# Fitting an antibody Fv to the strands of a cation transport ATPase

This site on a cation transport ATPase posed a problem of mixed chemistry. Its strands carried nonpolar residues among acidic and basic ones, so a binder had to cover hydrophobic surface without stranding charges away from water.

Target sequence: MGIGMQIVYLGFCGTARLEGEAAAQLVRLERYSGLLSNCHLAIEEIHSPSARPTYDVRLDLITRTRDLKPIEHCSSEDAEHAVRCAFDAAEKELQATENATKQRRQ

Starting Fv: VH: QVQLVQSGAEVKKPGASVKVSCKAFGYTFTGYYIHWVRQAPGQGLEWVGWINPNDGKTNYAQKFQGRVTMTRDTSISTAYMELSRLRSDDTAVYYCARVLILRMEEIIWGQGTMVTVSS VL: DIQMTQSPSSVSASVGDRVTIACRASESVLVFLNWYQQRPGKAPQLLIYAAISLKSGVPSRFSGSGSGTDFTLTINSLQPEDFATYYCQQDVNGVFTFGGGTKLEIK

Here is the predicted structure of the unmutated complex.
Amino acid sequence: MGIGMQIVYLGFCGTARLEGEAAAQLVRLERYSGLLSNCHLAIEEIHSPSARPTYDVRLDLITRTRDLKPIEHCSSEDAEHAVRCAFDAAEKELQATENATKQRRQ
Amino acid sequence: QVQLVQSGAEVKKPGASVKVSCKAFGYTFTGYYIHWVRQAPGQGLEWVGWINPNDGKTNYAQKFQGRVTMTRDTSISTAYMELSRLRSDDTAVYYCARVLILRMEEIIWGQGTMVTVSS
Amino acid sequence: DIQMTQSPSSVSASVGDRVTIACRASESVLVFLNWYQQRPGKAPQLLIYAAISLKSGVPSRFSGSGSGTDFTLTINSLQPEDFATYYCQQDVNGVFTFGGGTKLEIK
Repeated sequence: MGIGMQIVYLGFCGTARLEGEAAAQLVRLERYSGLLSNCHLAIEEIHSPSARPTYDVRLDLITRTRDLKPIEHCSSEDAEHAVRCAFDAAEKELQATENATKQRRQ
Repeated sequence: QVQLVQSGAEVKKPGASVKVSCKAFGYTFTGYYIHWVRQAPGQGLEWVGWINPNDGKTNYAQKFQGRVTMTRDTSISTAYMELSRLRSDDTAVYYCARVLILRMEEIIWGQGTMVTVSS
Repeated sequence: DIQMTQSPSSVSASVGDRVTIACRASESVLVFLNWYQQRPGKAPQLLIYAAISLKSGVPSRFSGSGSGTDFTLTINSLQPEDFATYYCQQDVNGVFTFGGGTKLEIK
């Protein structure tokens, strides 16, 4: 019925808190369930010698016609923020696509 | 320039161990994982494992569990792979690679180290 | 463990031909599929990452397609410098699994 999501953790173990954030963010995309069937959320832990780890996040959208729509990465020392950022980018791209379709019909 | 420079070729007898080094230049060593991949003569590519240079965490292919040890020395930006109880079918070129799986376009390979195991 | 099956194991083709190489995973690897070119005596060189993305500097005659379990590398208008061995590789589970390779021979 809704959009499916698969989460991949690279270099670290996920947490219930981070999984809860991802699930909450997926709600933002429910209005596009007519276009999207699935998404893949990948999170990779990165380090530097003098800083806390950062988390690189990639969100890939899969349309109901099975087209892959990659979204620009987000990175943050706060993994939940990086996830929200990735969904912000996805929503902006989907909204821009929707707006362009409306203008062409008018 | 960003590069990985590996130690020179090794010839070993069965039952010995080998330790191959991989020195990083031109980037923050702890910011990327180091993967090890080998290739026997005339054969395909085979993953051995990875190390996170920041905390020393490792992940080894099942085939090498108990025989491989990956370490690093962050003070000299160098990763190591040691393979013990060598057999003739461990003869291969061993590569190190700098990897972030979500940024695979930034992959850099070492030049390879030939390890020959013969009686 | 994820198994990667690559076909064909070798192919002979002429300059200008279109060549297609297939890669199948035993279970879904999502879009975590990369393609490499390897020349004799050299380390592998990345061509395509994340199933479809062309690495900077790789000629546009190379393209990747697929997701999940079935992936394809296509070389349009084959050139003499494309003589090499090609490998697919998955990394969805944080480890590398390579296909068996495809040796491309130019006639």

All structures and binding effects described here were computed, not measured. Numbering runs sequentially along each chain, without an antibody scheme. Binder residues are marked VH or VL, and unmarked residues belong to the target. Each round edited the parent, the best design up to that point.

## CDR-H3 and CDR-L1 against the strands

In round 1, VH L102Q sharply lowered the predicted affinity. The leucine had nestled against Leu10, Ala42, Ile43, Glu44 and Arg58 while its backbone hydrogen-bonded to Glu44. The variant could not be placed reliably on the target, possibly because a polar amide is costly to bury.

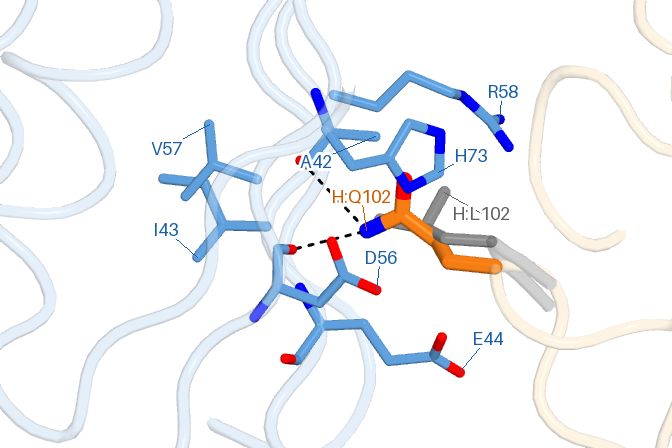
VH L102Q near target Ala42, Glu44 and Arg58, with the old side chain gray, the new one orange and target residues blue. In every panel, a dashed line is a polar contact in that particular model; the discussion ignores those that don't recur across predictions.

Round 2's variant, VH R103T with VL F32I, was predicted to bind far less tightly than the parent. The arginine had formed a salt bridge with Asp56 and leaned on His73, while the phenylalanine covered Ala42. No dependable complex emerged. Threonine cannot form that bridge, but either edit could have been responsible.

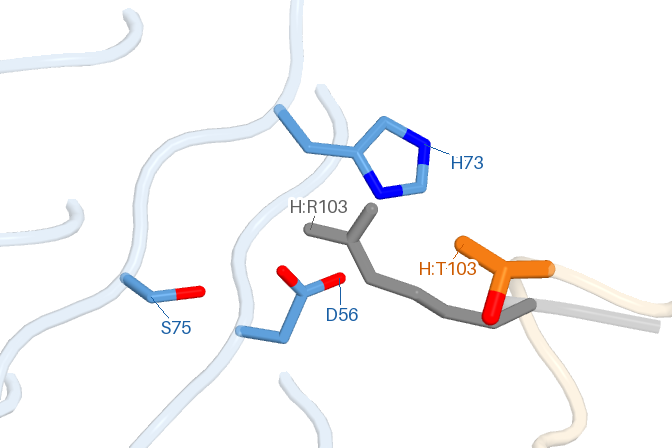
VH R103T beside target Asp56, His73 and Ser75.

Benchmarked against the parent, VH L102I ranked far lower for predicted binding in round 3, and its placement was uncertain. Isoleucine matches leucine in size and nonpolar character but branches nearer the backbone, suggesting that shape mattered between Leu10 and Arg58.

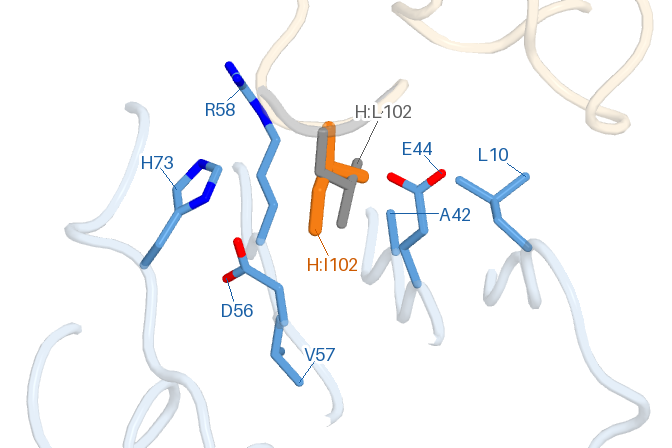
VH L102I among target Leu10, Ala42, Glu44 and Arg58.

## CDR-H1 and CDR-H2 at the target's loops

For VH N54Y with VH K57L, in round 4, computed affinity declined steeply. The asparagine had hydrogen-bonded to His47, and the lysine to the Gly11 backbone. Leucine's side chain cannot donate such a bond, though the lack of a credible complex left the cause open.

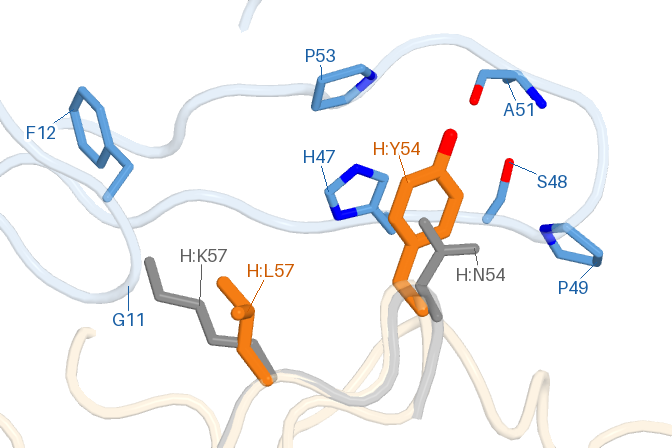
VH N54Y and VH K57L laid onto the parent's pose, near target Gly11 and His47.

In round 5, the variant with VH G31T and VH N52K was predicted to bind far more tightly. The glycine had only grazed His47, and the asparagine Glu45 and His47. Now threonine rested against Pro49, while lysine formed a salt bridge with Glu45, hydrogen-bonded to the Gly11 backbone and lay against His47. The VH Leu102 backbone also gained a hydrogen bond to His73. Lysine's reach and charge plausibly suited the acidic Glu45, but neither edit was tested alone. Both were carried forward.

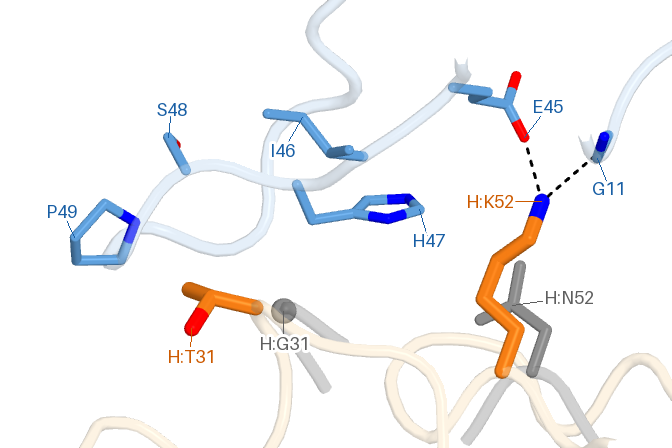
VH G31T and VH N52K near target Gly11, Glu45, His47 and Pro49.

Against this new parent, round 6's VH T31Y with VL D91I ranked lower for predicted binding. Tyrosine met His47 and Ser48 instead of Pro49, and isoleucine lost the aspartate's faint contact with Leu10. VH Lys52 gained a hydrogen bond to His47, but VL Phe32 left Val8, so lost packing may have outweighed the gains.

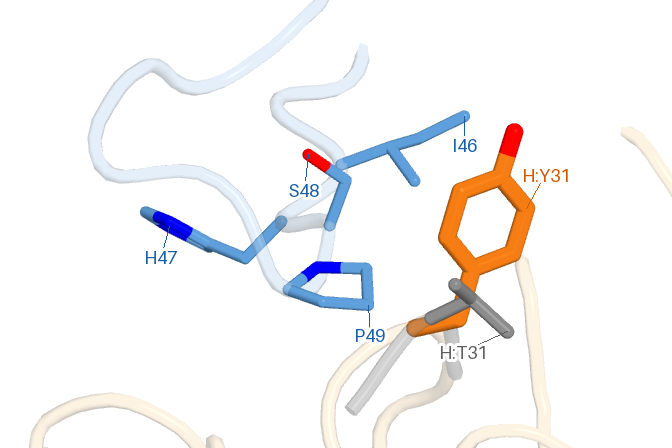
VH T31Y beside target His47, Ser48 and Pro49.

## The strand face under VH and VL

In round 7, VH L102K greatly reduced the modelled affinity. The leucine's neighbors now included Val57, whereas the lysine variant found no convincing position. Burying a charge in this snug space was probably unfavorable.

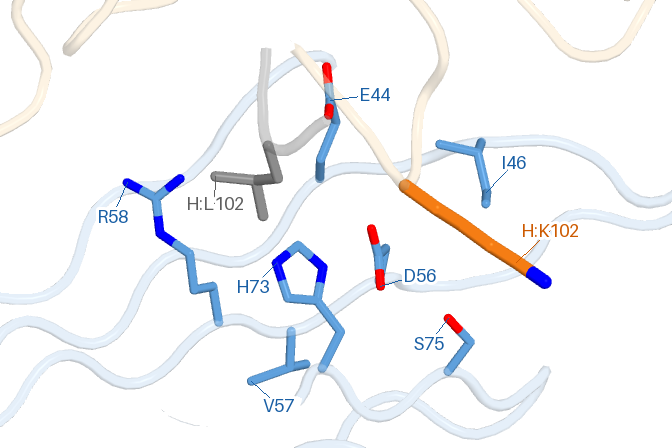
VH L102K laid onto the parent's pose, near target Glu44, Asp56 and Arg58.

Round 8's VL F32Y and VL D91Y variant was expected to bind less tightly than the parent. VL Tyr32 lay against Arg58 instead of Val8 and Ala42, and VL Tyr91 made no lasting contact. VH Lys52 gained a bond to His47 and VH Leu102 reached Asp56, but VH Arg103 lost its packing with His73, as did VL Leu30 with Gln6. The hydroxyl on VL Tyr32 may have suited the nonpolar patch poorly.

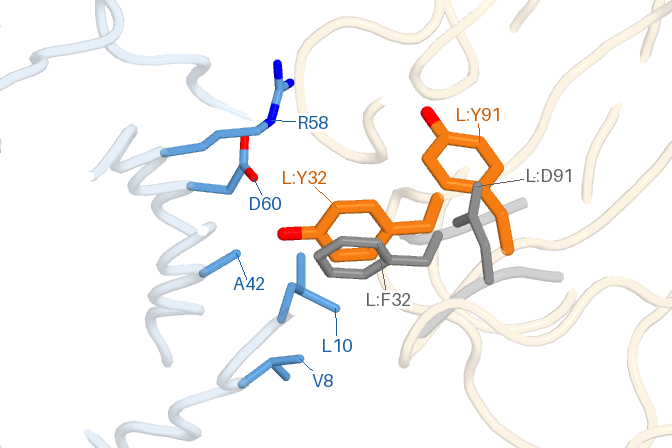
VL F32Y and VL D91Y near target Val8, Leu10, Ala42 and Arg58.

In round 9, VH L100N with VL G94L ranked far below the parent for predicted binding. VH Leu100 had covered Glu44 and Ile46, while VL Gly94 brushed Leu10. The variant gave no trustworthy structure. Too little hydrocarbon beside Ile46, or crowding where glycine had been, could have contributed.

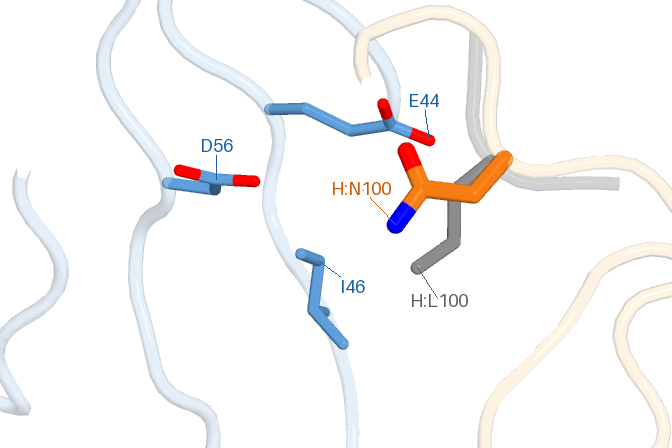
VH L100N beside target Glu44, Ile46 and Asp56.

For VH Y33E with VL V92Q, in round 10, predicted affinity fell sharply. The tyrosine had lain over Gly11 and hydrogen-bonded to the Glu45 backbone, while the valine skimmed Val8 and Leu10. The new geometry was unresolved, but Glu44 and Glu45 might have repelled another glutamate.

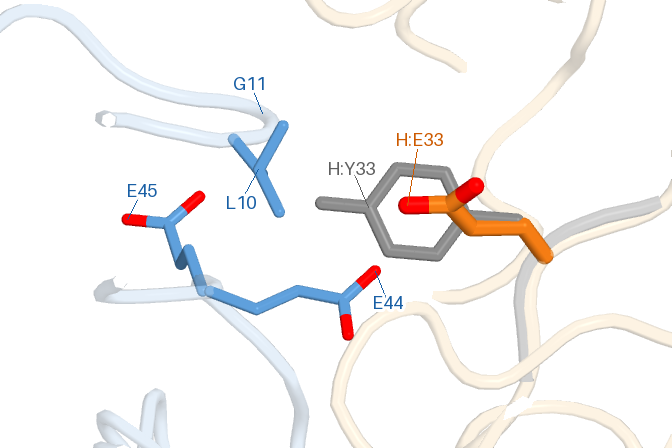
VH Y33E laid onto the parent's pose, near target Gly11, Glu44 and Glu45.

In round 11, the VL F32V variant was predicted to bind less tightly. Phenylalanine had spanned Val8 and Ala42, whereas valine held no stable contact. This single edit suggested that the patch required reach as well as hydrophobicity.

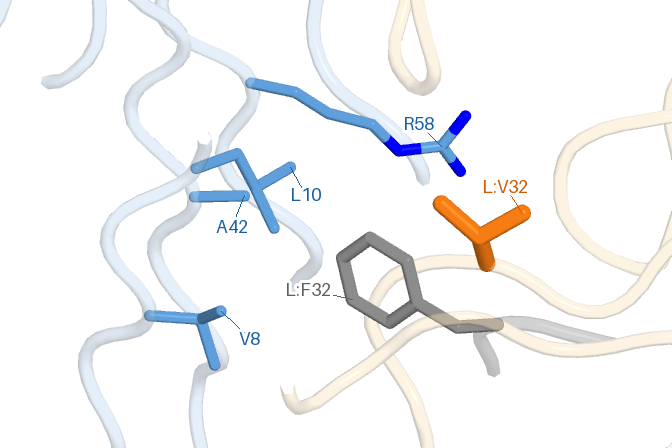
VL F32V facing target Val8, Leu10 and Ala42.

## CDR-H3 and the surrounding loops

Compared with the parent, VH L102D ranked far lower for computed binding in round 12. No reliable binding mode remained. Aspartate presumably sacrificed leucine's nonpolar fit while bringing negative charge close to Glu44 and Asp56.

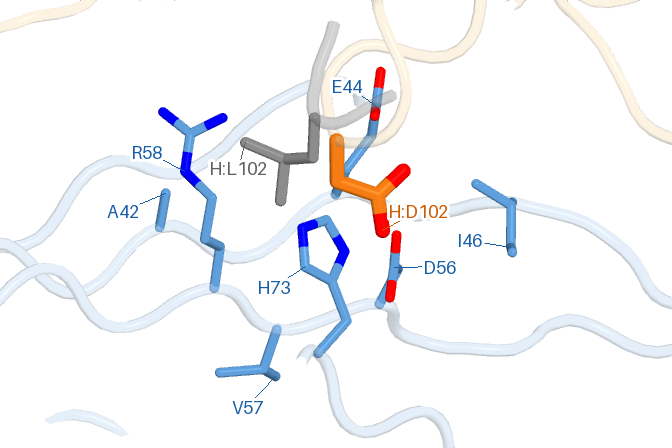
VH L102D laid onto the parent's pose, near target Glu44, Asp56 and Arg58.

For VH L100R, in round 13, predicted affinity improved. Arginine kept leucine's contact with Ile46 but not with Glu44. VH Arg103 gained a hydrogen bond to His73 and VL Ile52 reached Pro70, while VH Tyr33 and VH Lys52 lost their bonds to the Glu45 and Gly11 backbones. Arginine's hydrocarbon stem may have stood in for leucine, with its charge suiting the acidic surroundings. It formed no salt bridge, however, and the contacts explained the gain only partly. The edit was carried forward.

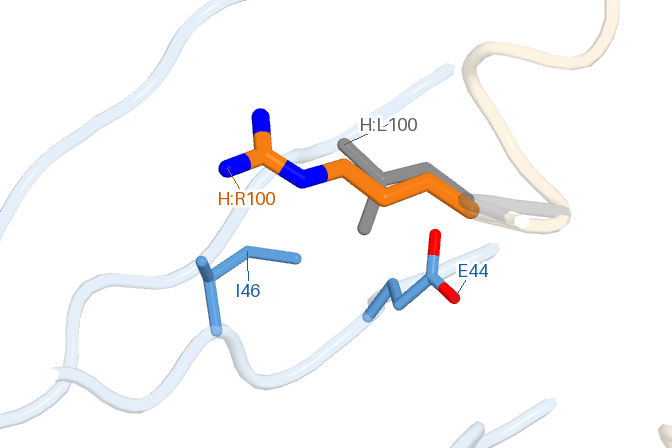
VH L100R beside target Glu44 and Ile46.

Round 14's variant, VH I101V with VL V92P, was predicted to bind far less tightly than this parent. Valine kept isoleucine's Leu10 contact and backbone bond to Glu44, proline still skimmed Val8 and Leu10, and VH Lys52 regained its Gly11 bond. The contacts did not explain the loss.

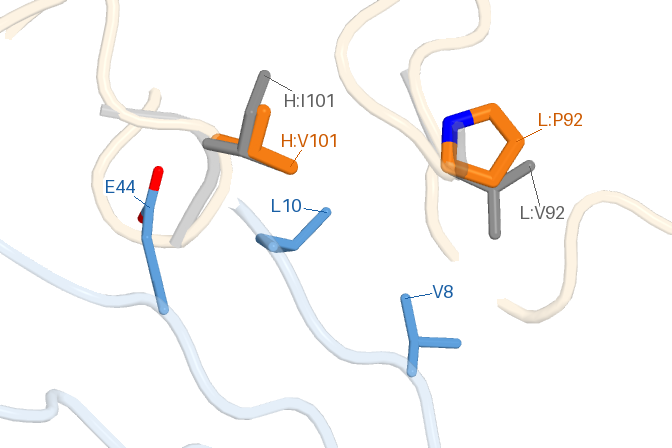
VH I101V and VL V92P near target Val8, Leu10 and Glu44.

In round 15, VH K52H with VL L30Y ranked far lower for modelled binding. The lysine by now only brushed Gly11, Glu45 and His47, and histidine made no persistent contact. Tyrosine kept leucine's contact with His40 and added packing and a hydrogen bond with Gln6, but VL Phe32 left Ala42. The lost charge or packing may have cost more than the new bond supplied.

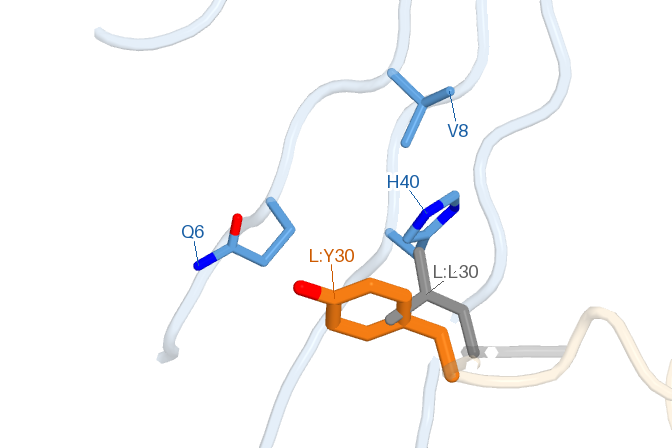
VL L30Y beside target Gln6, Val8 and His40.

For VH T31L with VH L102W, in round 16, computed affinity dropped steeply. The threonine had rested on Ser48 in this parent, and VH Leu102 still sat between Leu10 and Arg58. The variant could not be positioned with confidence. Tryptophan was plausibly too bulky, although its effect was not isolated.

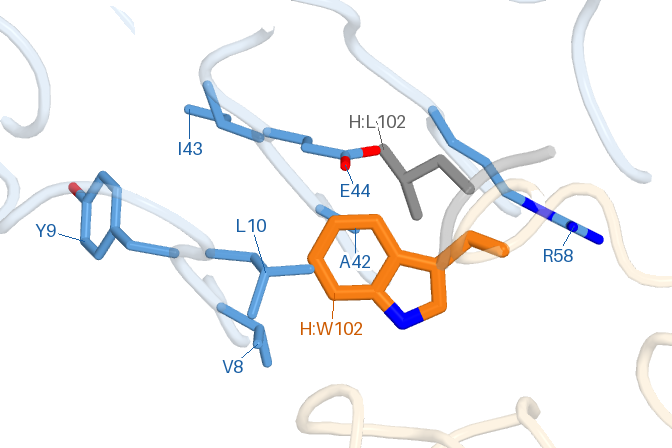
VH L102W among target Leu10, Ala42, Glu44 and Arg58.

In round 17, the VH I101R and VL S53G variant was predicted to bind less tightly. Arginine preserved the Leu10 contact and backbone bond to Glu44, while glycine lost serine's slight contact with Arg58. VH Thr31 gained Ile46, and VL Phe32 shifted from Val8 and Ala42 to Leu10, perhaps leaving that patch poorly covered.

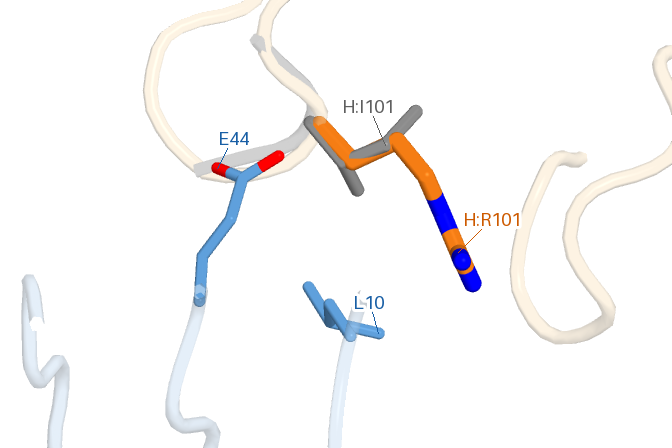
VH I101R beside target Leu10 and Glu44.

## The whole interface

The best design came from round 13. It carried VH G31T, VH N52K and VH L100R, and ranked far above the start for predicted binding, with a confidently modelled interface.

Final Fv: VH: QVQLVQSGAEVKKPGASVKVSCKAFGYTFTTYYIHWVRQAPGQGLEWVGWIKPNDGKTNYAQKFQGRVTMTRDTSISTAYMELSRLRSDDTAVYYCARVRILRMEEIIWGQGTMVTVSS VL: DIQMTQSPSSVSASVGDRVTIACRASESVLVFLNWYQQRPGKAPQLLIYAAISLKSGVPSRFSGSGSGTDFTLTINSLQPEDFATYYCQQDVNGVFTFGGGTKLEIK

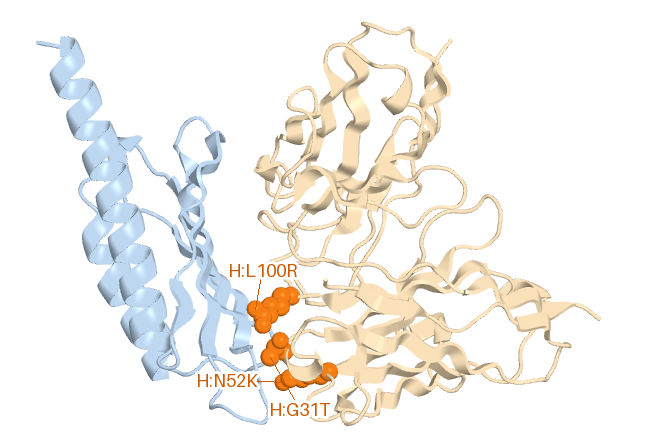
The final complex, with the target pale blue, the binder pale orange and the side chains changed from the start as orange spheres.

The predictions favored an interface built around CDR-H3. VH Ile101 and VH Leu102 covered Leu10 and bonded through their backbones to Glu44, flanked by VH Arg100 against Ile46 and VH Arg103 paired with Asp56. Near the target's loops, small VH Thr31 and long, basic VH Lys52 were favored as a pair. Nonpolar side chains completed the surface: VL Phe32 over Val8 and Ala42, VL Leu30 at His40, and VL Val31 and VL Ile52 at Leu68.

The predictions argued most clearly against polar, charged or differently branched replacements for VH Leu102, and against shortening VL Phe32. Less certainly, because the edits came in pairs, they disfavored an acid at VH position 33, loss of the charge at VH position 103, and added bulk at VH position 31 or in CDR-L3.